# Shaping a minibinder against a DUF4174 protein

A lone tryptophan sits on a helix of the target, a DUF4174 domain-containing protein from Ferruginibacter sp. That helix, a neighbouring strand and the adjoining loops form the site for a helical minibinder of 87 residues.

Target sequence: MNQMIFFSTMIVCLSGIVSSDTDKRQLLLFTQNKDTGLAEKQLAIWTEAQAEMQERDLTITVIAGNELLYKKYKVDSQTDFTVILLGKDGIEKLRTQNLLTANKLFALIDAMPMRRQEMRKKEKNQ

Starting binder: MSIFLALLVLRMLKSRNPRVREAGRRLSRVVSEEPPDEIEREFERLLRRVGIRGASDRELERLARRVRRILSRYERRRRRRRRRRRS

Every structure and binding outcome here is computed, not measured. Each design is compared with the reference, the best binder so far, which is initially the starting sequence.

## Design 1: A6F and K14E

On binder helix 1, A6 rests against target L43 and I60. Binder K14 hydrogen-bonds to target N33 and the K34 backbone, and forms a salt bridge with target E40. The model reports greatly impaired binding for A6F with K14E, and cannot place the binder reliably. The phenyl ring may crowd the interface and the glutamate may repel target E40, but their effects are not separable.

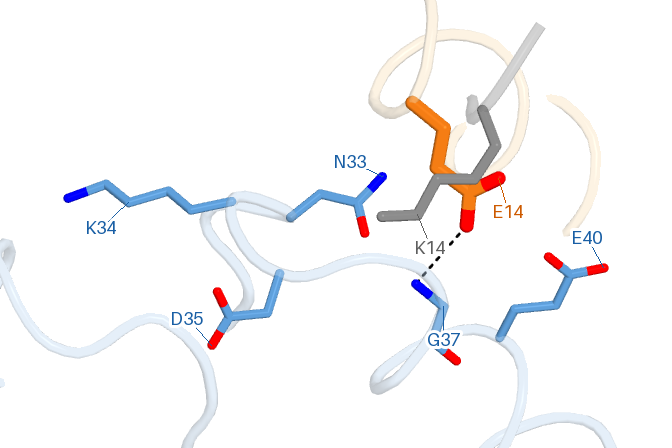
Binder K14E, with the old side chain gray and the new one orange, beside target N33, K34, D35 and E40 in blue. Throughout, dashed lines are the polar contacts of just the one model drawn; some don't hold up in repeat predictions, and the text doesn't count them.

## Design 2: F4P and L13N

In helix 1, F4 touches target Q50, and the L13 backbone hydrogen-bonds to target N33. The predicted effect of F4P with L13N on binding is negative. No dependable arrangement emerges. Proline may distort the start of the helix, or asparagine, a poorer helix former than leucine, may loosen its far end.

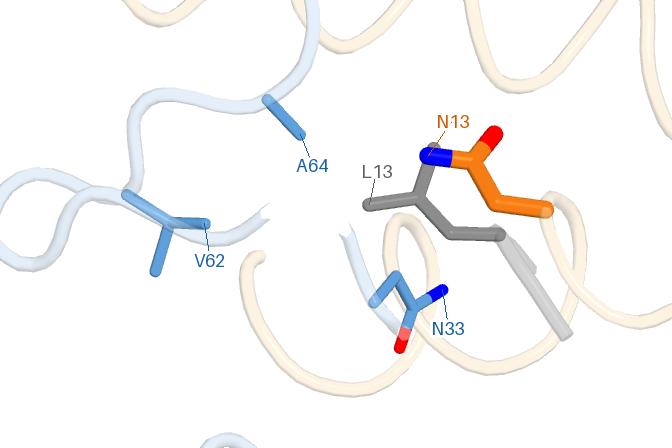
Binder L13N near target N33, V62 and A64.

## Design 3: S28V

Binder S28, on helix 2, hydrogen-bonds to the backbone of target V62 and A64. The prediction flags S28V for a possible large loss of affinity, and the binder's placement becomes uncertain. Valine lacks a hydroxyl and branches close to the main chain, so it probably sacrifices hydrogen bonding while adding awkward bulk.

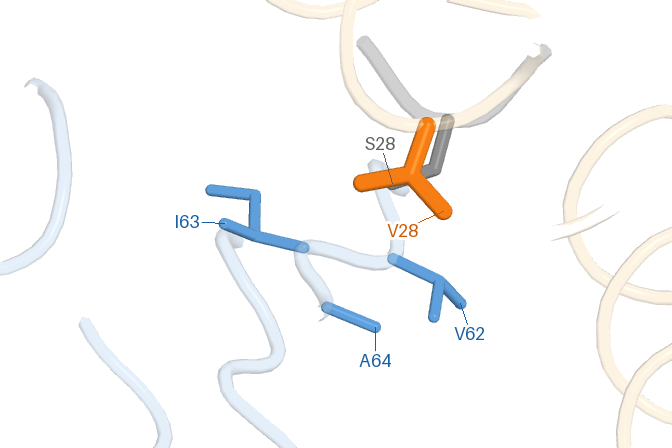
Binder S28V laid onto the reference pose, beside target V62, I63 and A64.

## Design 4: I3W, L7D and R53Q

Binder I3 nestles among target W46, T47, Q50 and I60, while L7 meets target L43 and loop residue R53 grazes target T47. Modelled binding is essentially unaltered by the three replacements, so the reference stays.

W3 keeps the isoleucine's partners and reaches target M53, and D7 still meets L43. Q53 has no lasting contact. Positions 3 and 7 seem tolerant, although a gain could be masking a loss.

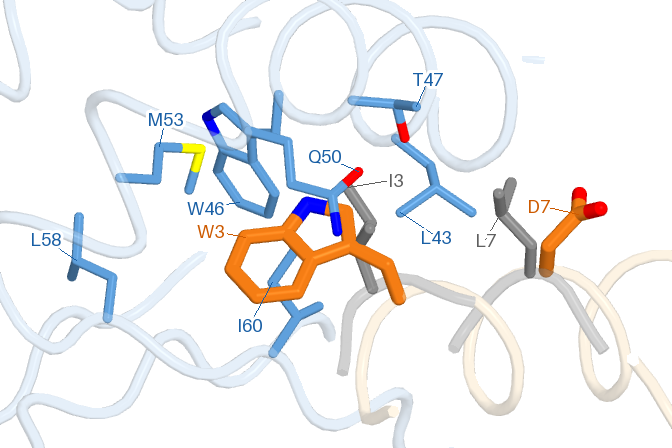
Binder I3W and L7D among target L43, W46, T47, Q50, M53 and I60.

## Design 5: A6R

This replacement alone changes the binder methyl group lying against target L43 and I60. Its computed effect on binding is strongly negative, with no trustworthy model of the complex. A long, charged arginine probably cannot fit this tight, nonpolar space.

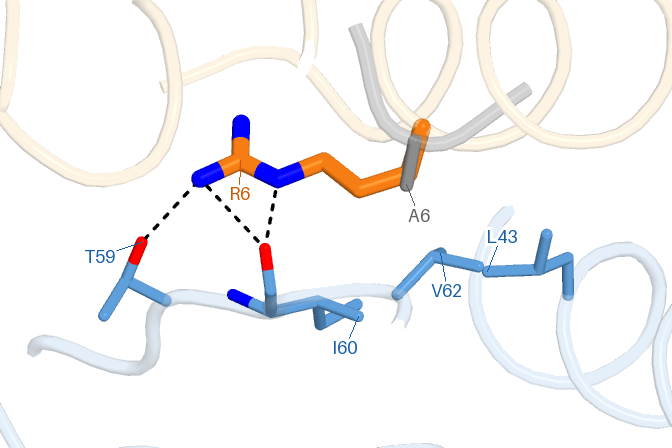
Binder A6R with target L43, T59, I60 and V62.

## Design 6: A6W and L10Y

Binder A6 faces target L43 and I60, and L10, one turn along, lies against target A39, E40 and L43. A6W with L10Y is flagged for a possible steep drop in predicted affinity. The binding geometry is unresolved. Crowding at position 6 would match the earlier results, though tyrosine may contribute.

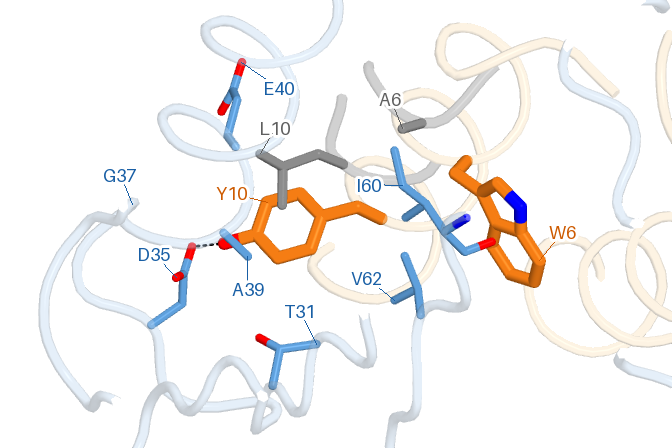
Binder A6W and L10Y near target A39, E40, I60 and V62.

## Design 7: L10R

Here only the binder leucine touching target A39, E40 and L43 changes. Model output for L10R indicates impaired binding, without a convincing placement. Although arginine could in principle pair with target E40, leucine's nonpolar fit appears to matter more.

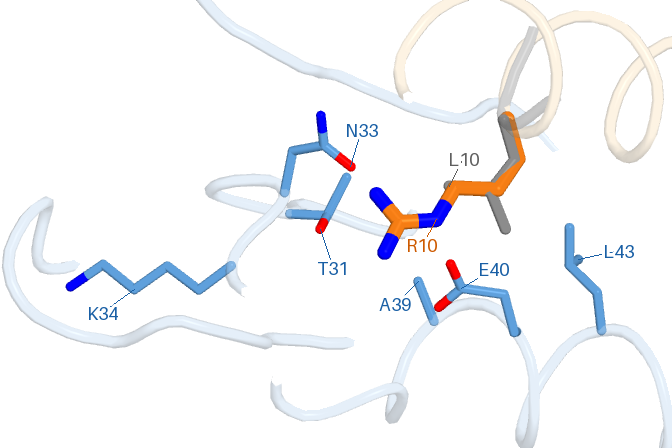
Binder L10R superimposed on the reference pose, near target A39, E40 and L43.

## Design 8: F4M and E40Y

Binder F4 touches target Q50, while the binder's own E40, on helix 3, has no stable target partner. The expected effect of F4M with E40Y on binding is positive, and this design becomes the reference.

Neither new side chain holds a steady contact. Binder S2 gains a hydrogen bond to the target I60 backbone, and A6 loses its contact with I60. A small readjustment of helix 1 may help, but neither replacement can be credited alone.

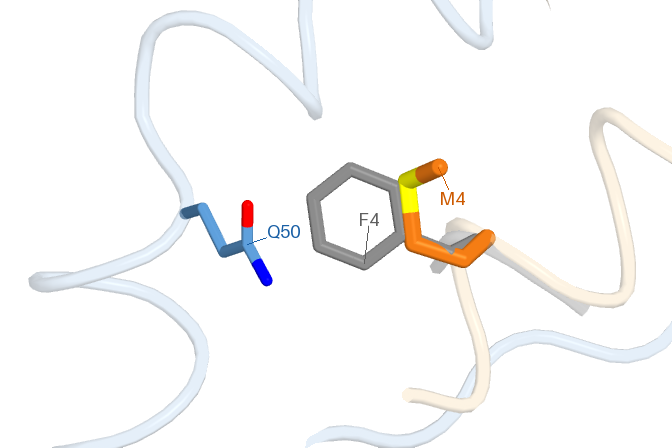
Binder F4M beside target Q50.

## Design 9: S32A

Binder S32, on helix 2, only brushes target T61, V62, I63, N66 and L69. The prediction flags S32A as a possible affinity gain, and it is carried forward. Alanine lightly touches T61 and L69, which explains little. It may stabilize the helix or avoid partly burying an unpaired hydroxyl.

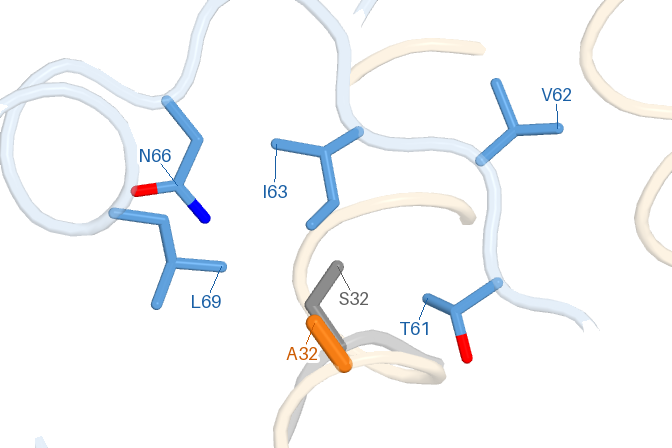
Binder S32A with target T61, V62, I63, N66 and L69.

## Design 10: L7I and E75L

Binder L7 leans on target L43, and E75, on helix 4, makes no persistent target contact. The model gives about the same binding for L7I with E75L, so neither is kept.

I7 still meets L43, as suits a conservative replacement. The binder shifts, adding contacts that include its P36 with target T59 and a salt bridge from its D37 to target K24. Extra contacts need not improve a prediction.

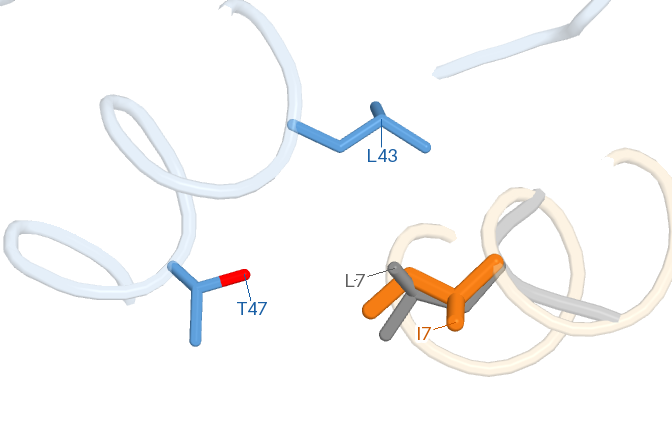
Binder L7I beside target L43 and T47.

## Design 11: S2R, L7A and R25A

Binder S2 sits against target T59 and hydrogen-bonds to the I60 backbone. L7 touches target L43, and R25, on helix 2, skims target A64. The predicted effect of the three replacements on binding is strongly negative.

R2 keeps T59 but loses the hydrogen bond, A7 scarcely reaches L43, and A25 has no regular partner. Any of these losses could contribute.

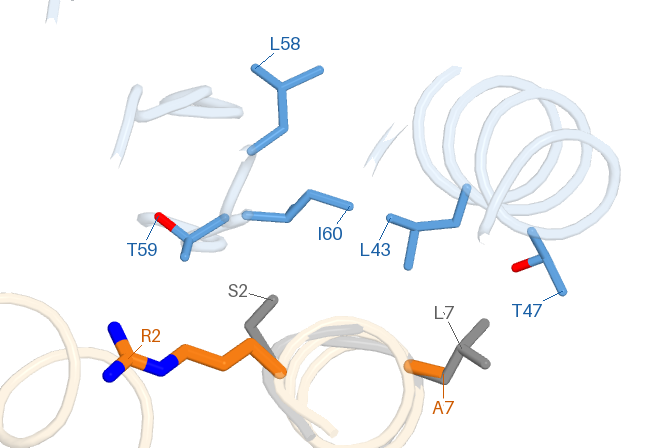
Binder S2R and L7A with target L43, T47, T59 and I60.

## Design 12: K14R, E75L and S87Q

In the reference, binder K14 hydrogen-bonds to target N33 and the K34 backbone, and forms salt bridges with target D35 and E40. Binder E75 and the terminal S87 have no consistent target contacts. The trio is flagged for a possible gain in computed affinity and becomes the reference.

R14 retains the E40 salt bridge and hydrogen-bonds to target T31 and the Q32 backbone. As the binder shifts, A6 regains target I60 and L13 loses its bond to target N33. L75 and Q87 remain unengaged. Arginine's broad array of hydrogen-bond donors is therefore a plausible cause, though it is not tested alone.

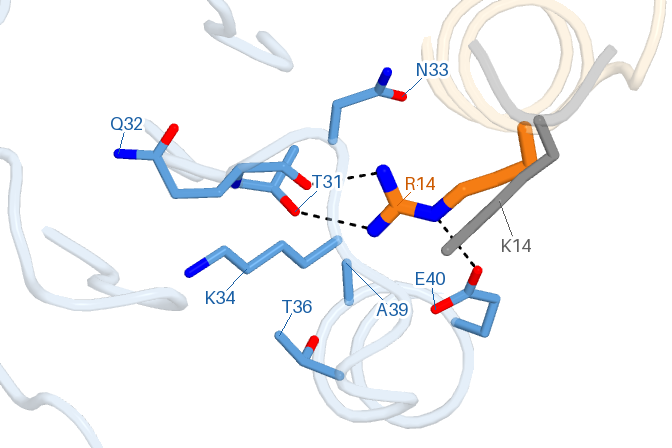
Binder K14R among target T31, Q32, N33, K34 and E40.

## Design 13: A6S

A6S adds a hydroxyl to the binder side chain facing target L43 and I60. Modelled binding is impaired. Serine keeps L43 and trades packing against I60 for a hydrogen bond to its backbone. That bond probably fails to repay the cost of removing a polar group from water.

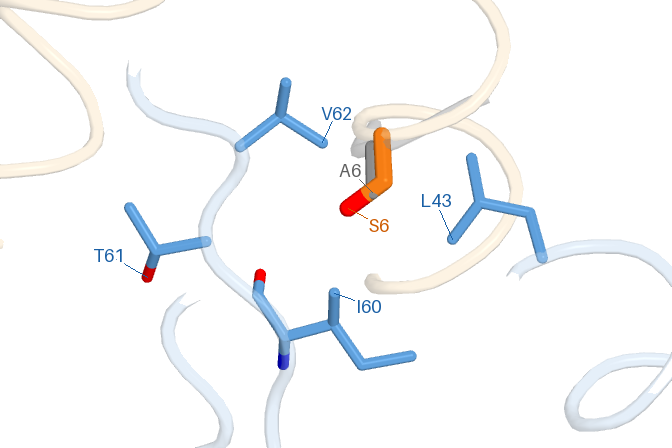
Binder A6S with target L43, I60, T61 and V62.

## Design 14: I3V and L10Y

Binder I3 contacts target W46, T47, Q50 and I60, while L10 contacts target A39, E40 and L43. The computed effect of I3V with L10Y on binding is negative.

Both positions keep their partners, but packing is lost between binder S2, A6 and L13 and target T59, L43 and A64, respectively. Shrinking one side chain while enlarging another may seat the helix less evenly.

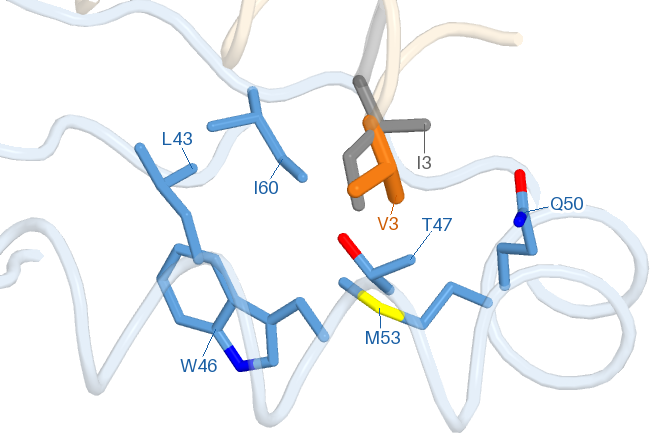
Binder I3V among target W46, T47, Q50 and I60.

## Design 15: S2Y, I3V and L10Y

The same pair now comes with S2Y, replacing the binder serine that touches target T59 and bonds to the I60 backbone. The prediction flags a possible affinity loss.

Y2 keeps only T59, while V3 and Y10 retain their neighbours. The binder moves, and its losses include the bond from R14 to target T31. New contacts from binder V31 and D37 to target T61 and K24 apparently do not compensate.

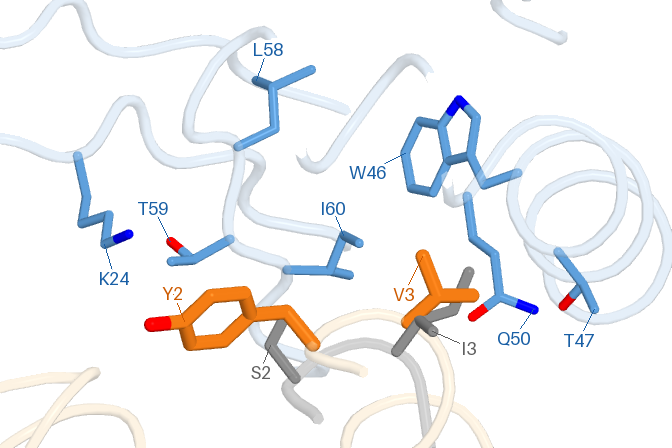
Binder S2Y and I3V near target W46, T47, Q50, T59 and I60.

## Design 16: L7I and R68A

Binder L7 rests on target L43, and R68, on helix 4, has no sustained target contact. Model output for L7I with R68A shows binding roughly unaltered, and the reference stands. Isoleucine preserves the L43 contact, again suggesting that either isomer serves.

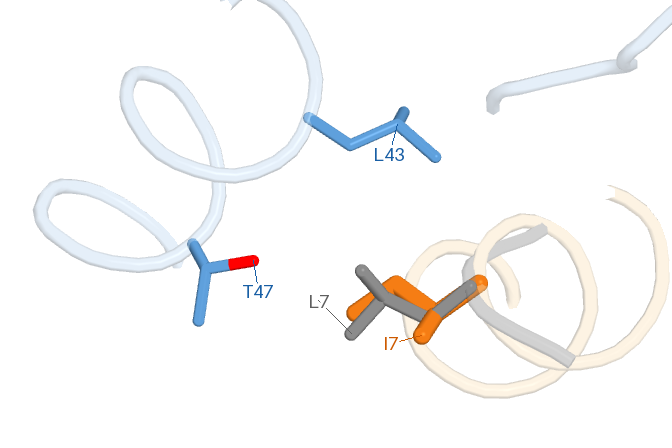
Binder L7I with target L43 and T47.

## What this target wants

Design 12 is the best overall, with predicted binding far better than the starting binder's. It carries F4M, K14R, S32A, E40Y, E75L and S87Q.

Final binder: MSIMLALLVLRMLRSRNPRVREAGRRLSRVVAEEPPDEIYREFERLLRRVGIRGASDRELERLARRVRRILSRYLRRRRRRRRRRRQ

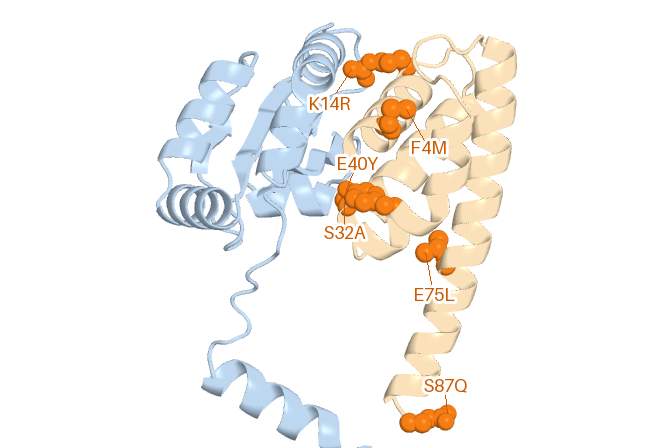
The final complex, with the target pale blue, the binder pale orange and side chains that differ from the start as orange spheres.

The predictions favor a closely fitted, nonpolar face on binder helix 1. Isoleucine at 3 meets target W46, alanine at 6 fits against target L43 and I60, and leucine at 10 covers target A39, E40 and L43. Position 7 accepts leucine or isoleucine, while V9 and L13 extend the face to target V62 and A64.

Around that face, they favor serines at binder positions 2 and 28, which bond to the backbone of the target strand, and a positive residue at 14 opposite target E40, arginine in the best design. Alanine is preferred to serine at 32. Binder Y40 lies against target T59 in the final model, though its own contribution is unknown.

The clearest things to avoid, by these predictions, are bulk or polarity at 6, arginine at 10 and valine at 28. Large residues at 2, valine at 3, tyrosine at 10 and glutamate at 14 are also suspect, but each appears only alongside other replacements.